Designing a nanobody against a Pseudomonas DUF2845 protein

The target is a DUF2845 domain-containing protein from Pseudomonas. Its binding site combines strands bearing hydrophobic side chains and arginines with loops bearing acidic residues and lysines.

Target sequence: MRCSRGIASEGDTRQEVIDKCGEPVNKEIWEPGVRNQNTKTPKKGAAHVEFWTYGPDGGVYRKLRFIDDRLVQVEIIWK

Starting nanobody: QVQLQESGGGSVQAGGSLRLSCVASGSISSLARVDWYRQAPGKQRELVAGIFSSGTTYYGDFVKGRFTISRDNAKNTVYLQMDSLKPEDTAVYYCAAIKLRSEYSAEKYWGHGTQVTVSS

Structure prediction before any mutation:
């Protein structure tokens, strides 16, 4: 995603995206599952998932998916 | 269901090298990413490196070019090459995998860990 101070890319942290793109217009946080939250049992569990929305810009919103503080995907939402 | 097994840990003198392996059950190409973490006694678990299915990599700030993450899809294995090892690198190293379940959820799977000990 092109921003004023750089390109937000896969692998960027939430802070790196803020530095490049500024604050999103919306954040959605999806709570991880509660299984295996104890670090003594490093088994499967839910990861932290967070969505940020940028825009509108030319009638387009961009929805960014972060998993465990790393940008995984940028989706374009046309309104 | 993903199971992960680390190997390649051991003892080495400062300045030495080790190569860690993380073998996954099933295909690693179906995993969104694989990370290496480490935890020293009395410290919080910290990110060492990660690799996306795309091949994009990232590293913790302390790595400073000393470690390299890579993967071999044919062997279902992710590697961590650790060079210029220091005593502060002594920790248990864990691999972790992230598999997408839906647009809104992902599962994280952990290996059992492998001990790395660096003596001065």
């Amino acid at each position: 995603m092109r921003c004023s101070r750089g390109i937000a890319s896969e692998g960027d942290t939430r802070q790196e995206v803020i530095d490049k793109c500024g604050e999103p217009v919306n954040k959605e946080i999806w709570e991880p599952g509660v299984r295996n939250q104890n670090t003594k049992t490093p088994k499967k569990g839910a990861a932290h998932v967070e969505f940020w929305t940028y825009g509108p810009d030319g009638g387009v919103y961009r929805k960014l998916r972060f998993i465990d503080d790393r940008l995984v995907q940028v989706e374009i939402i046309w309104k | 269901q993903v199971q992960l097994q680390e190997s390649g840990g051991g003892s080495v003198q400062a300045g030495g090298s080790l190569r860690l392996s993380c073998v996954a059950s099933g295909s690693i190409s179906s995993l969104a990413r694989v990370d290496w973490y480490r935890q020293a006694p009395g410290k919080q678990r910290e990110l060492v490196a990660g690799i996306f299915s795309s091949g994009t990599t990232y590293y913790g700030d302390f790595v400073k070019g000393r470690f390299t993450i890579s993967r071999d899809n044919a062997k279902n294995t992710v590697y961590l090459q650790m060079d210029s090892l220091k005593p502060e690198d002594t920790a248990v190293y864990y691999c972790a995998a992230i598999k997408l379940r839906s647009e809104y959820s992902a599962e994280k799977y952990w290996g059992h860990g492998t001990q790395v000990t660096v003596s001065s």

All structures and outcomes here are computed, and none comes from an experiment. Residues are numbered sequentially along each chain, not by an antibody scheme.

At the start, the binder's CDR1 meets target Ile67 and Arg70, while CDR2 covers target Glu10, Gly11, Arg70 and Val72. CDR3 reaches target Trp30, Phe51, Arg65, Ile67 and Asp68 and pairs with the target backbone at Gly45 and Ala47. Each trial modifies the best design so far and is compared with it. Substitutions always refer to the binder.

Trial 1. Does combining F52K, E107H and K108E improve binding, or is it a liability?

Prediction: It's a large liability. Binder Phe52 originally rests against target Glu10, Gly11 and Val72, binder Lys108 forms a salt bridge with target Asp68, and binder Glu107 grazes target Gly45. The variant cannot be placed reliably, so its contacts are unknown. Losing the ring and putting a negative charge beside target Asp68 are both plausible costs.

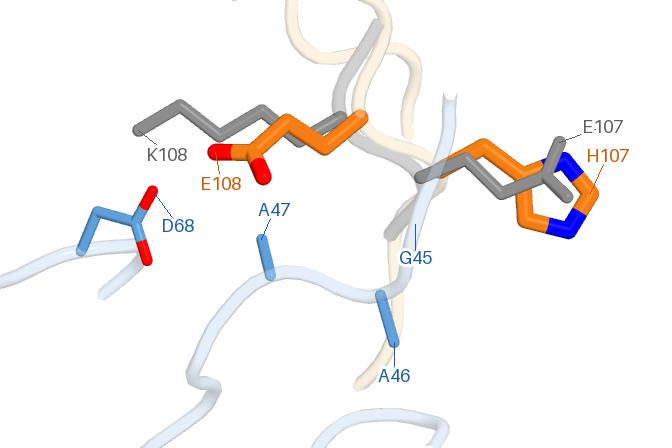
K108E and E107H are overlaid on the earlier pose near target Gly45 and Asp68, with old side chains gray, new ones orange and target residues blue. These views use one predicted model apiece and draw its polar contacts as dashes; the text goes by what most predictions agree on, which may be fewer bonds.

Trial 2. Do F52Y, S102G and Y109S make this binder stickier to the target?

Prediction: No, far less sticky. F52Y adds a hydroxyl to the ring lying against target Gly11 and Val72. In CDR3, binder Ser102 and Tyr109 only brush target Arg65 and Lys44, respectively, but replacing them could loosen the loop. No dependable binding geometry emerges to distinguish these effects.

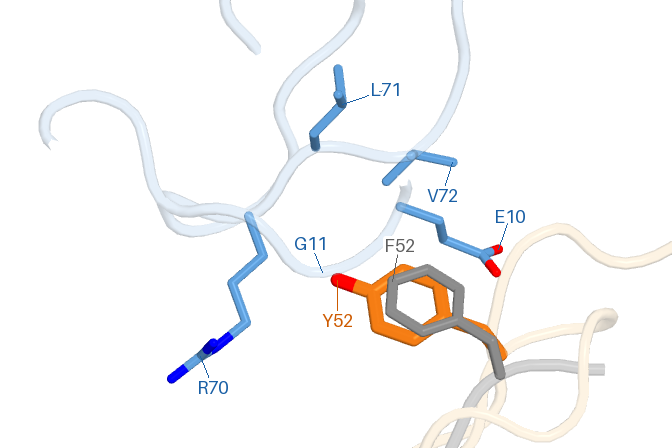
F52Y is shown beside target Glu10, Gly11 and Val72.

Trial 3. In which direction, if any, does binding change with R33G, S54Q and K108Y?

Prediction: Sharply downward. The substitutions replace three polar partners: binder Arg33 hydrogen-bonds to the backbone of target Ile67, binder Ser54 to target Glu10, and binder Lys108 pairs with target Asp68. The new arrangement is uncertain, but glycine has no side chain to donate a bond, and tyrosine has no positive charge.

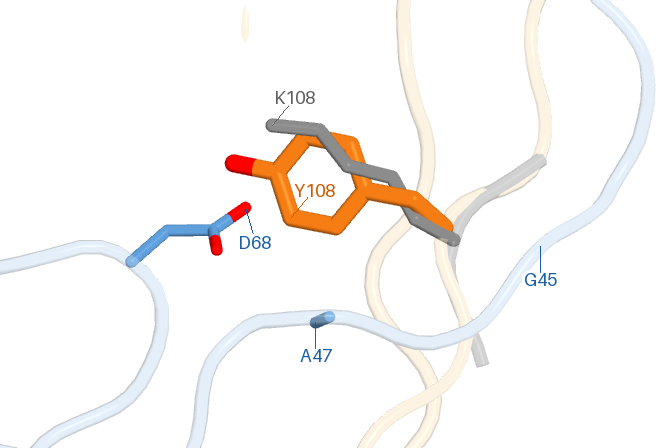
K108Y is overlaid on the earlier pose near target Gly45, Ala47 and Asp68.

Trial 4. Is the Y104V variant the better binder here?

Prediction: No, comparable. In CDR3, binder Val104 sits against target Trp30 and Phe51 just as tyrosine does, suggesting that a small hydrophobic side chain is enough for this aromatic patch. The starting design is retained.

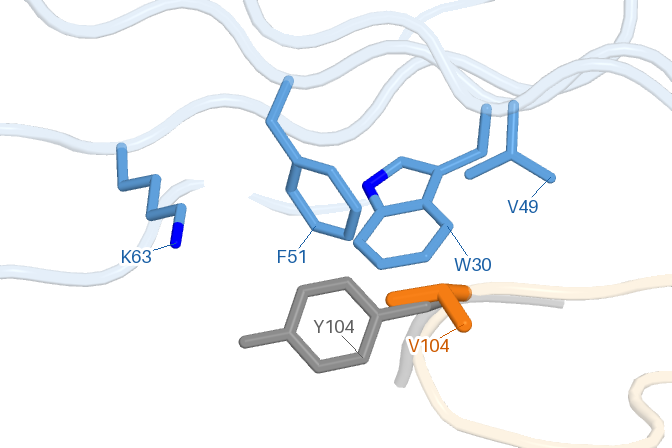
Y104V is shown with target Trp30, Val49 and Phe51.

Trial 5. What is the expected binding outcome of F52H, E103Y and Y109H?

Prediction: Probably diminished binding. Histidine puts a smaller, more polar ring where binder Phe52 meets target Val72. Binder Glu103 bonds through its backbone to target Arg65 but lies near target Glu75, so removing its charge might ease repulsion, while binder Tyr109 only skims target Lys44. Any relief appears outweighed, and the variant's placement is unresolved.

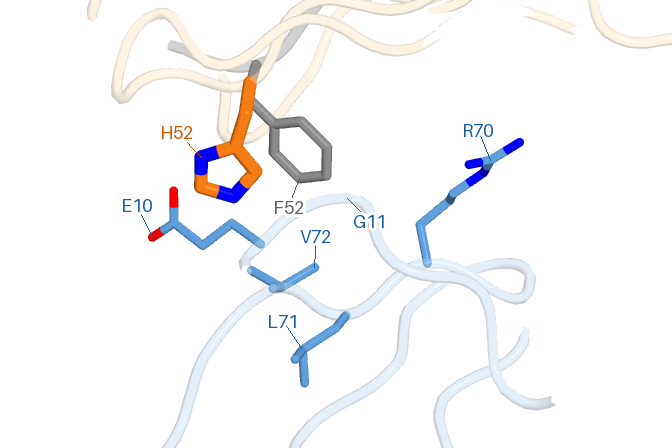
F52H is shown near target Glu10, Gly11 and Val72.

Trial 6. Does R33Y improve binding, or is it a liability?

Prediction: It's a liability. In CDR1, binder Arg33 donates a hydrogen bond to the backbone of target Ile67 and lies along target Arg70. A rigid ring may fit poorly among the present neighbors, though there is no trustworthy structure to confirm this.

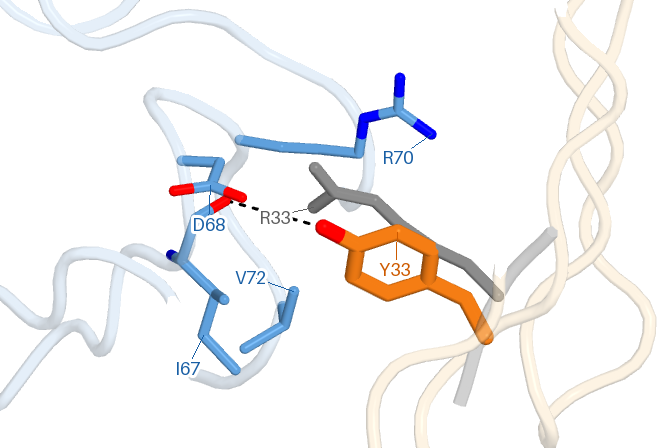
R33Y is shown with target Ile67, Asp68 and Arg70.

Trial 7. Does K108R make this binder stickier to the target?

Prediction: No, about equally sticky. Binder Arg108 keeps both the salt bridge to target Asp68 and the backbone hydrogen bond to target Gly45. Either positive side chain seems to serve, and the starting design stays in place.

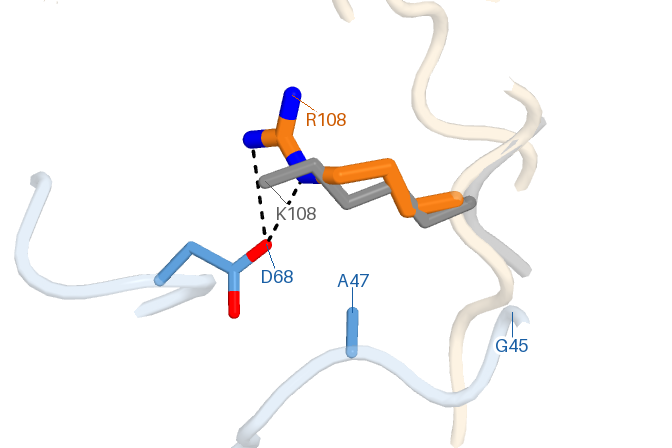
K108R is shown beside target Gly45, Ala47 and Asp68.

Trial 8. Which way, if at all, does binding move with R33K, F52Y and E107L?

Prediction: Steeply downward. Lysine keeps the charge of binder Arg33 but has less reach toward the backbone of target Ile67. F52Y adds polarity near target Val72, and E107L removes a charge at the fringe, by target Gly45. With no reliable model of the complex, the loss cannot be assigned to one substitution.

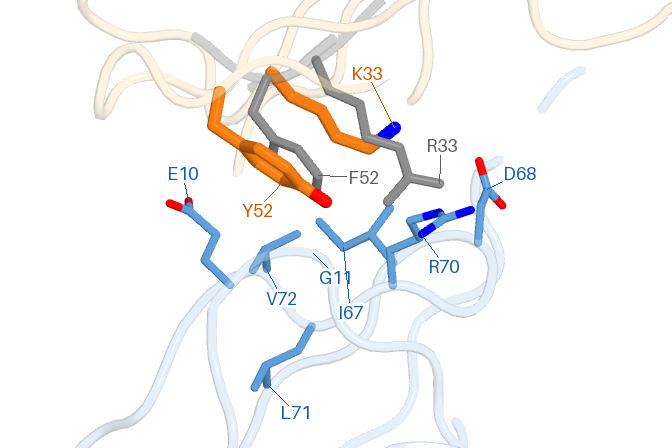
F52Y and R33K are shown with target Glu10, Ile67, Arg70 and Val72.

Trial 9. Is the variant with S54Y and S102L the better binder?

Prediction: No, far worse. Binder Ser54 hydrogen-bonds to target Glu10, and binder Ser102 lightly contacts target Arg65. The bulkier replacements may crowd the interface or break that bond, but where they settle is unclear.

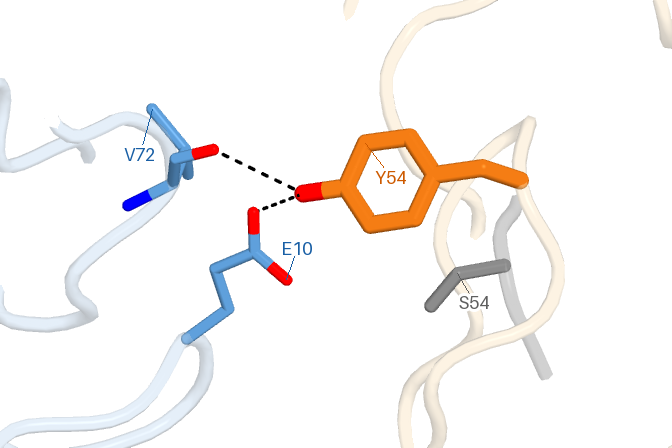
S54Y is shown near target Glu10 and Val72.

Trial 10. What binding outcome is expected from F52Y, K108R and Y109R?

Prediction: Probably weaker binding. The variant has no well-defined placement. Since K108R alone preserves the bridge to target Asp68, suspicion falls on the added hydroxyl near target Gly11 and Val72, or on binder Arg109 bringing a like charge toward target Lys44.

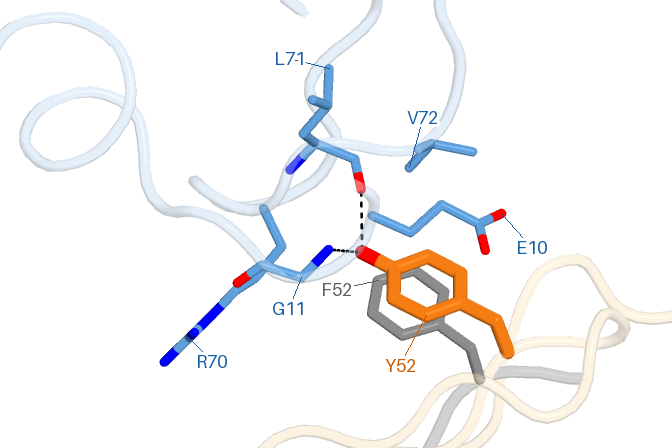
F52Y is shown among target Glu10, Gly11, Arg70 and Val72.

Trial 11. Does R33F help binding, or is it a liability?

Prediction: It's a liability. Phenylalanine could in principle lie against target Arg70, but its side chain cannot replace the hydrogen bond from binder Arg33 to target Ile67. That may contribute, although the new contacts are undetermined.

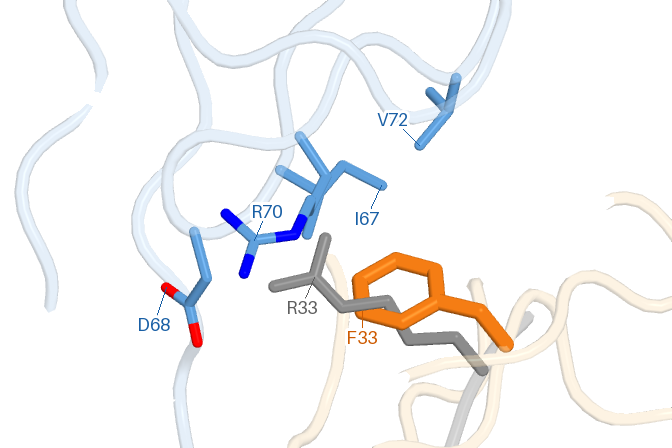
R33F is shown beside target Ile67, Arg70 and Val72.

Trial 12. Do R33Y, T56K and K108L make the nanobody stickier?

Prediction: No, much less sticky. R33Y is already unfavorable alone in this background. T56K also replaces a hydrogen-bonding partner of target Glu10, and K108L removes the charge that pairs with target Asp68. No convincing complex forms in the model, so a lysine offered to target Glu10 apparently fails to compensate.

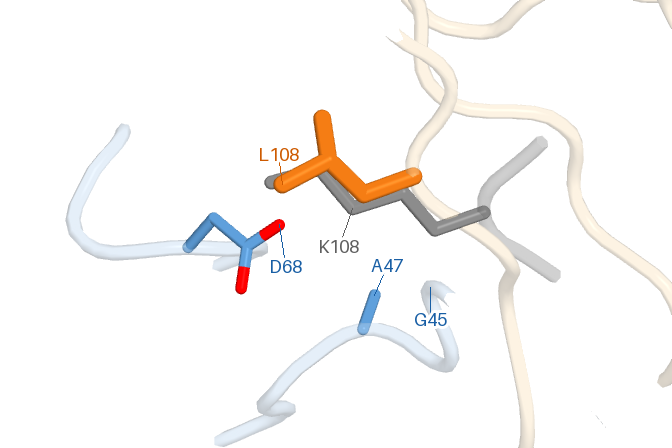
K108L is shown with target Gly45, Ala47 and Asp68.

Trial 13. In which direction, if any, do R33G, Y58R and E107L shift binding?

Prediction: Strongly downward. Binder Arg33 and Tyr58 both lean on target Arg70, whereas binder Glu107 hardly reaches target Gly45. Removing one side chain and making the other positive could leave target Arg70 poorly covered and facing repulsion, though the variant's geometry is uncertain.

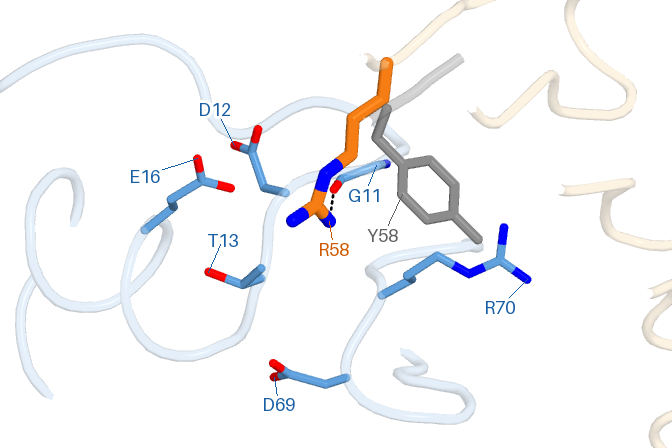
Y58R is shown near target Asp12, Asp69 and Arg70.

Trial 14. Is the variant with A32I, Y104V and K108R the better binder here?

Prediction: Yes, better. Binder Ala32 has no steady target contact, while isoleucine just reaches target Ile67 and Val72. Binder Val104 and Arg108 preserve their predecessors' contacts, and binder Glu107 gains a salt bridge to target Lys43. Y104V and K108R are each neutral alone, which points toward the added hydrophobic bulk at position 32, but a joint effect is possible. All three carry forward.

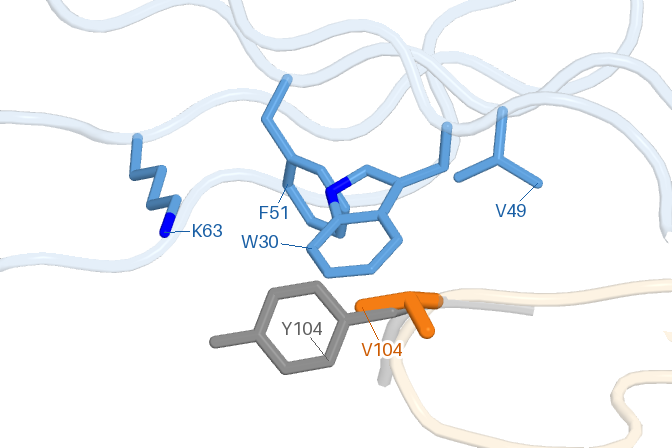
Y104V is shown beside target Trp30, Val49 and Phe51.

Trial 15. What is the expected binding outcome of Y109D?

Prediction: Probably improved binding. Neither tyrosine nor aspartate at this CDR3 position contacts the target steadily, and the bridge from binder Glu107 to target Lys43 disappears. The contacts do not explain the gain. Y109D joins the best design so far.

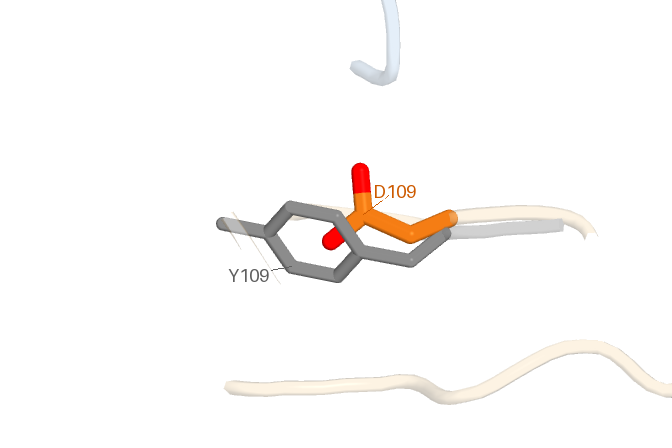
Y109D is shown with no target residue close enough to draw.

Trial 16. Does pairing R33Y with I98V improve binding, or is it a liability?

Prediction: It improves binding. Binder Arg33 at this stage bonds to the backbones of target Ile67 and Asp68. Tyrosine keeps the first bond, still lies against target Arg70 and adds contact with target Val72. In CDR3, binder Val98 retains isoleucine's contact with target Ile67. Because R33Y is unfavorable in the starting design, the smaller valine or the earlier substitutions may help accommodate the ring. Both are kept.

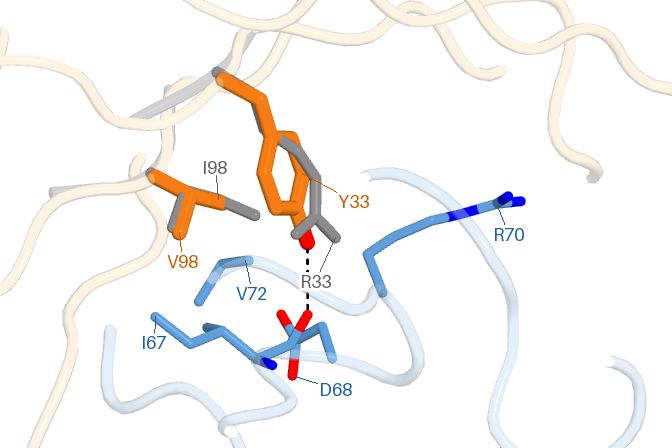
R33Y and I98V are shown with target Ile67, Asp68, Arg70 and Val72.

Trial 17. Does R108Y make this binder stickier to the target?

Prediction: No, far less sticky. Binder Tyr108 keeps the backbone bond to target Gly45 and touches target Pro42, Ala47 and Asp68, but the salt bridge is gone. Elsewhere, binder Ile32 settles against target Ile67, and binder Asp35 and Tyr58 gain polar bonds to target Arg70. Meanwhile, binder Phe52 and Thr56 lose their packing against target Val72 and Glu10, respectively. The added contacts seemingly cannot replace the charge pair, and arginine stays.

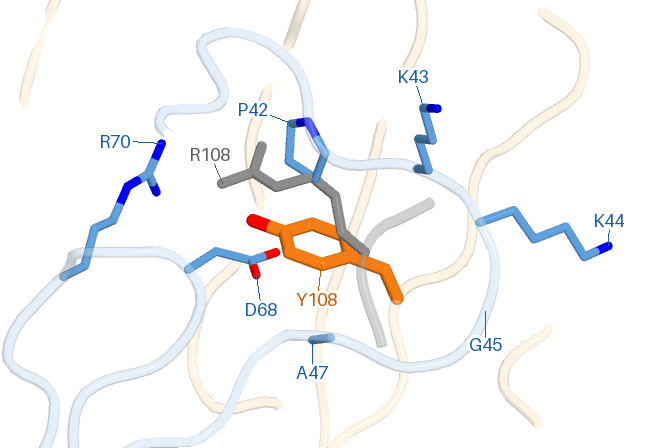
R108Y is shown among target Pro42, Gly45, Ala47 and Asp68.

Trial 18. Which way, if at all, does binding change with Y33F, Y58W and L100V?

Prediction: Downward. Binder Phe33 still meets target Arg70 but loses the hydrogen bond to target Ile67 and the contact with target Val72. Binder Trp58 covers target Arg70 as tyrosine does, now joined by binder Phe52. Where binder Leu100 rests on target Arg65, valine only grazes that residue and target Ile67. The missing hydroxyl and the shorter side chain are both plausible causes, and none of the three is kept.

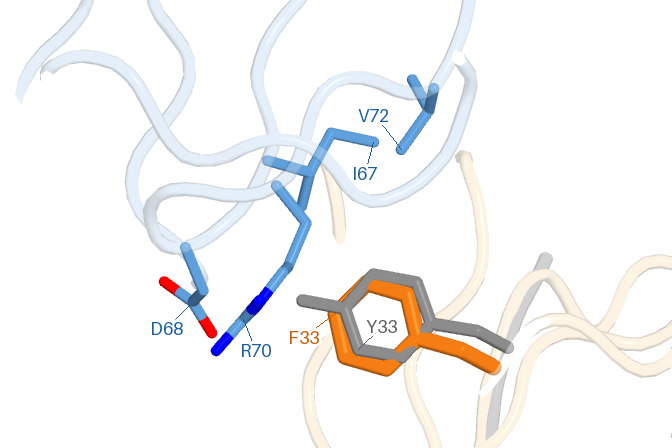
Y33F is shown near target Ile67, Arg70 and Val72.

The best design overall comes from trial 16 and carries A32I, R33Y, I98V, Y104V, K108R and Y109D. It is predicted to bind far better than the start, with a confidently modelled interface.

Final sequence: QVQLQESGGGSVQAGGSLRLSCVASGSISSLIYVDWYRQAPGKQRELVAGIFSSGTTYYGDFVKGRFTISRDNAKNTVYLQMDSLKPEDTAVYYCAAVKLRSEVSAERDWGHGTQVTVSS

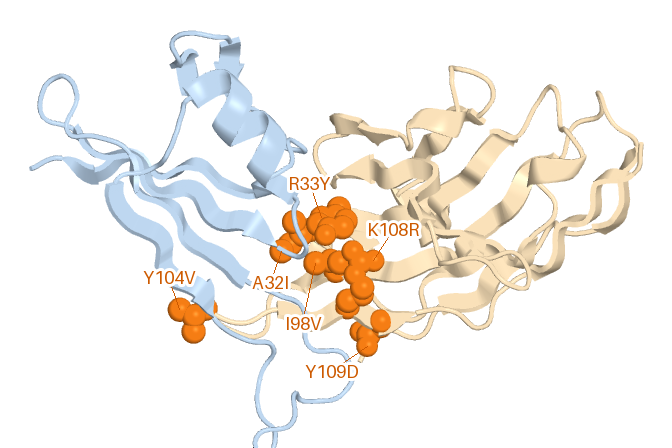
The whole final complex is shown with the target pale blue, the binder pale orange and side chains that differ from the start as orange spheres.

The predictions favor a positive side chain at binder position 108, facing target Asp68, alongside backbone bonds from binder positions 108 and 106 to target Gly45 and Ala47. Around target Ile67 and Val72, they favor the combination of binder Ile32, Val98 and Tyr33, whose side chain both packs and donates a hydrogen bond. That tyrosine appears to need suitable surroundings. Valine or tyrosine at binder position 104 serves for target Trp30 and Phe51, and binder Asp109 is favored without an evident contact.

The predictions also favor keeping binder Phe52 against target Gly11 and Val72, the small hydroxyl residues Ser54 and Thr56 at target Glu10, binder Tyr58 on target Arg70, and binder Leu100 on target Arg65, although these positions change only in combinations. They argue against removing the positive charge at binder position 108, placing a side chain that cannot hydrogen-bond at 33 and, more tentatively, adding bulk or charge to the CDR2 contacts.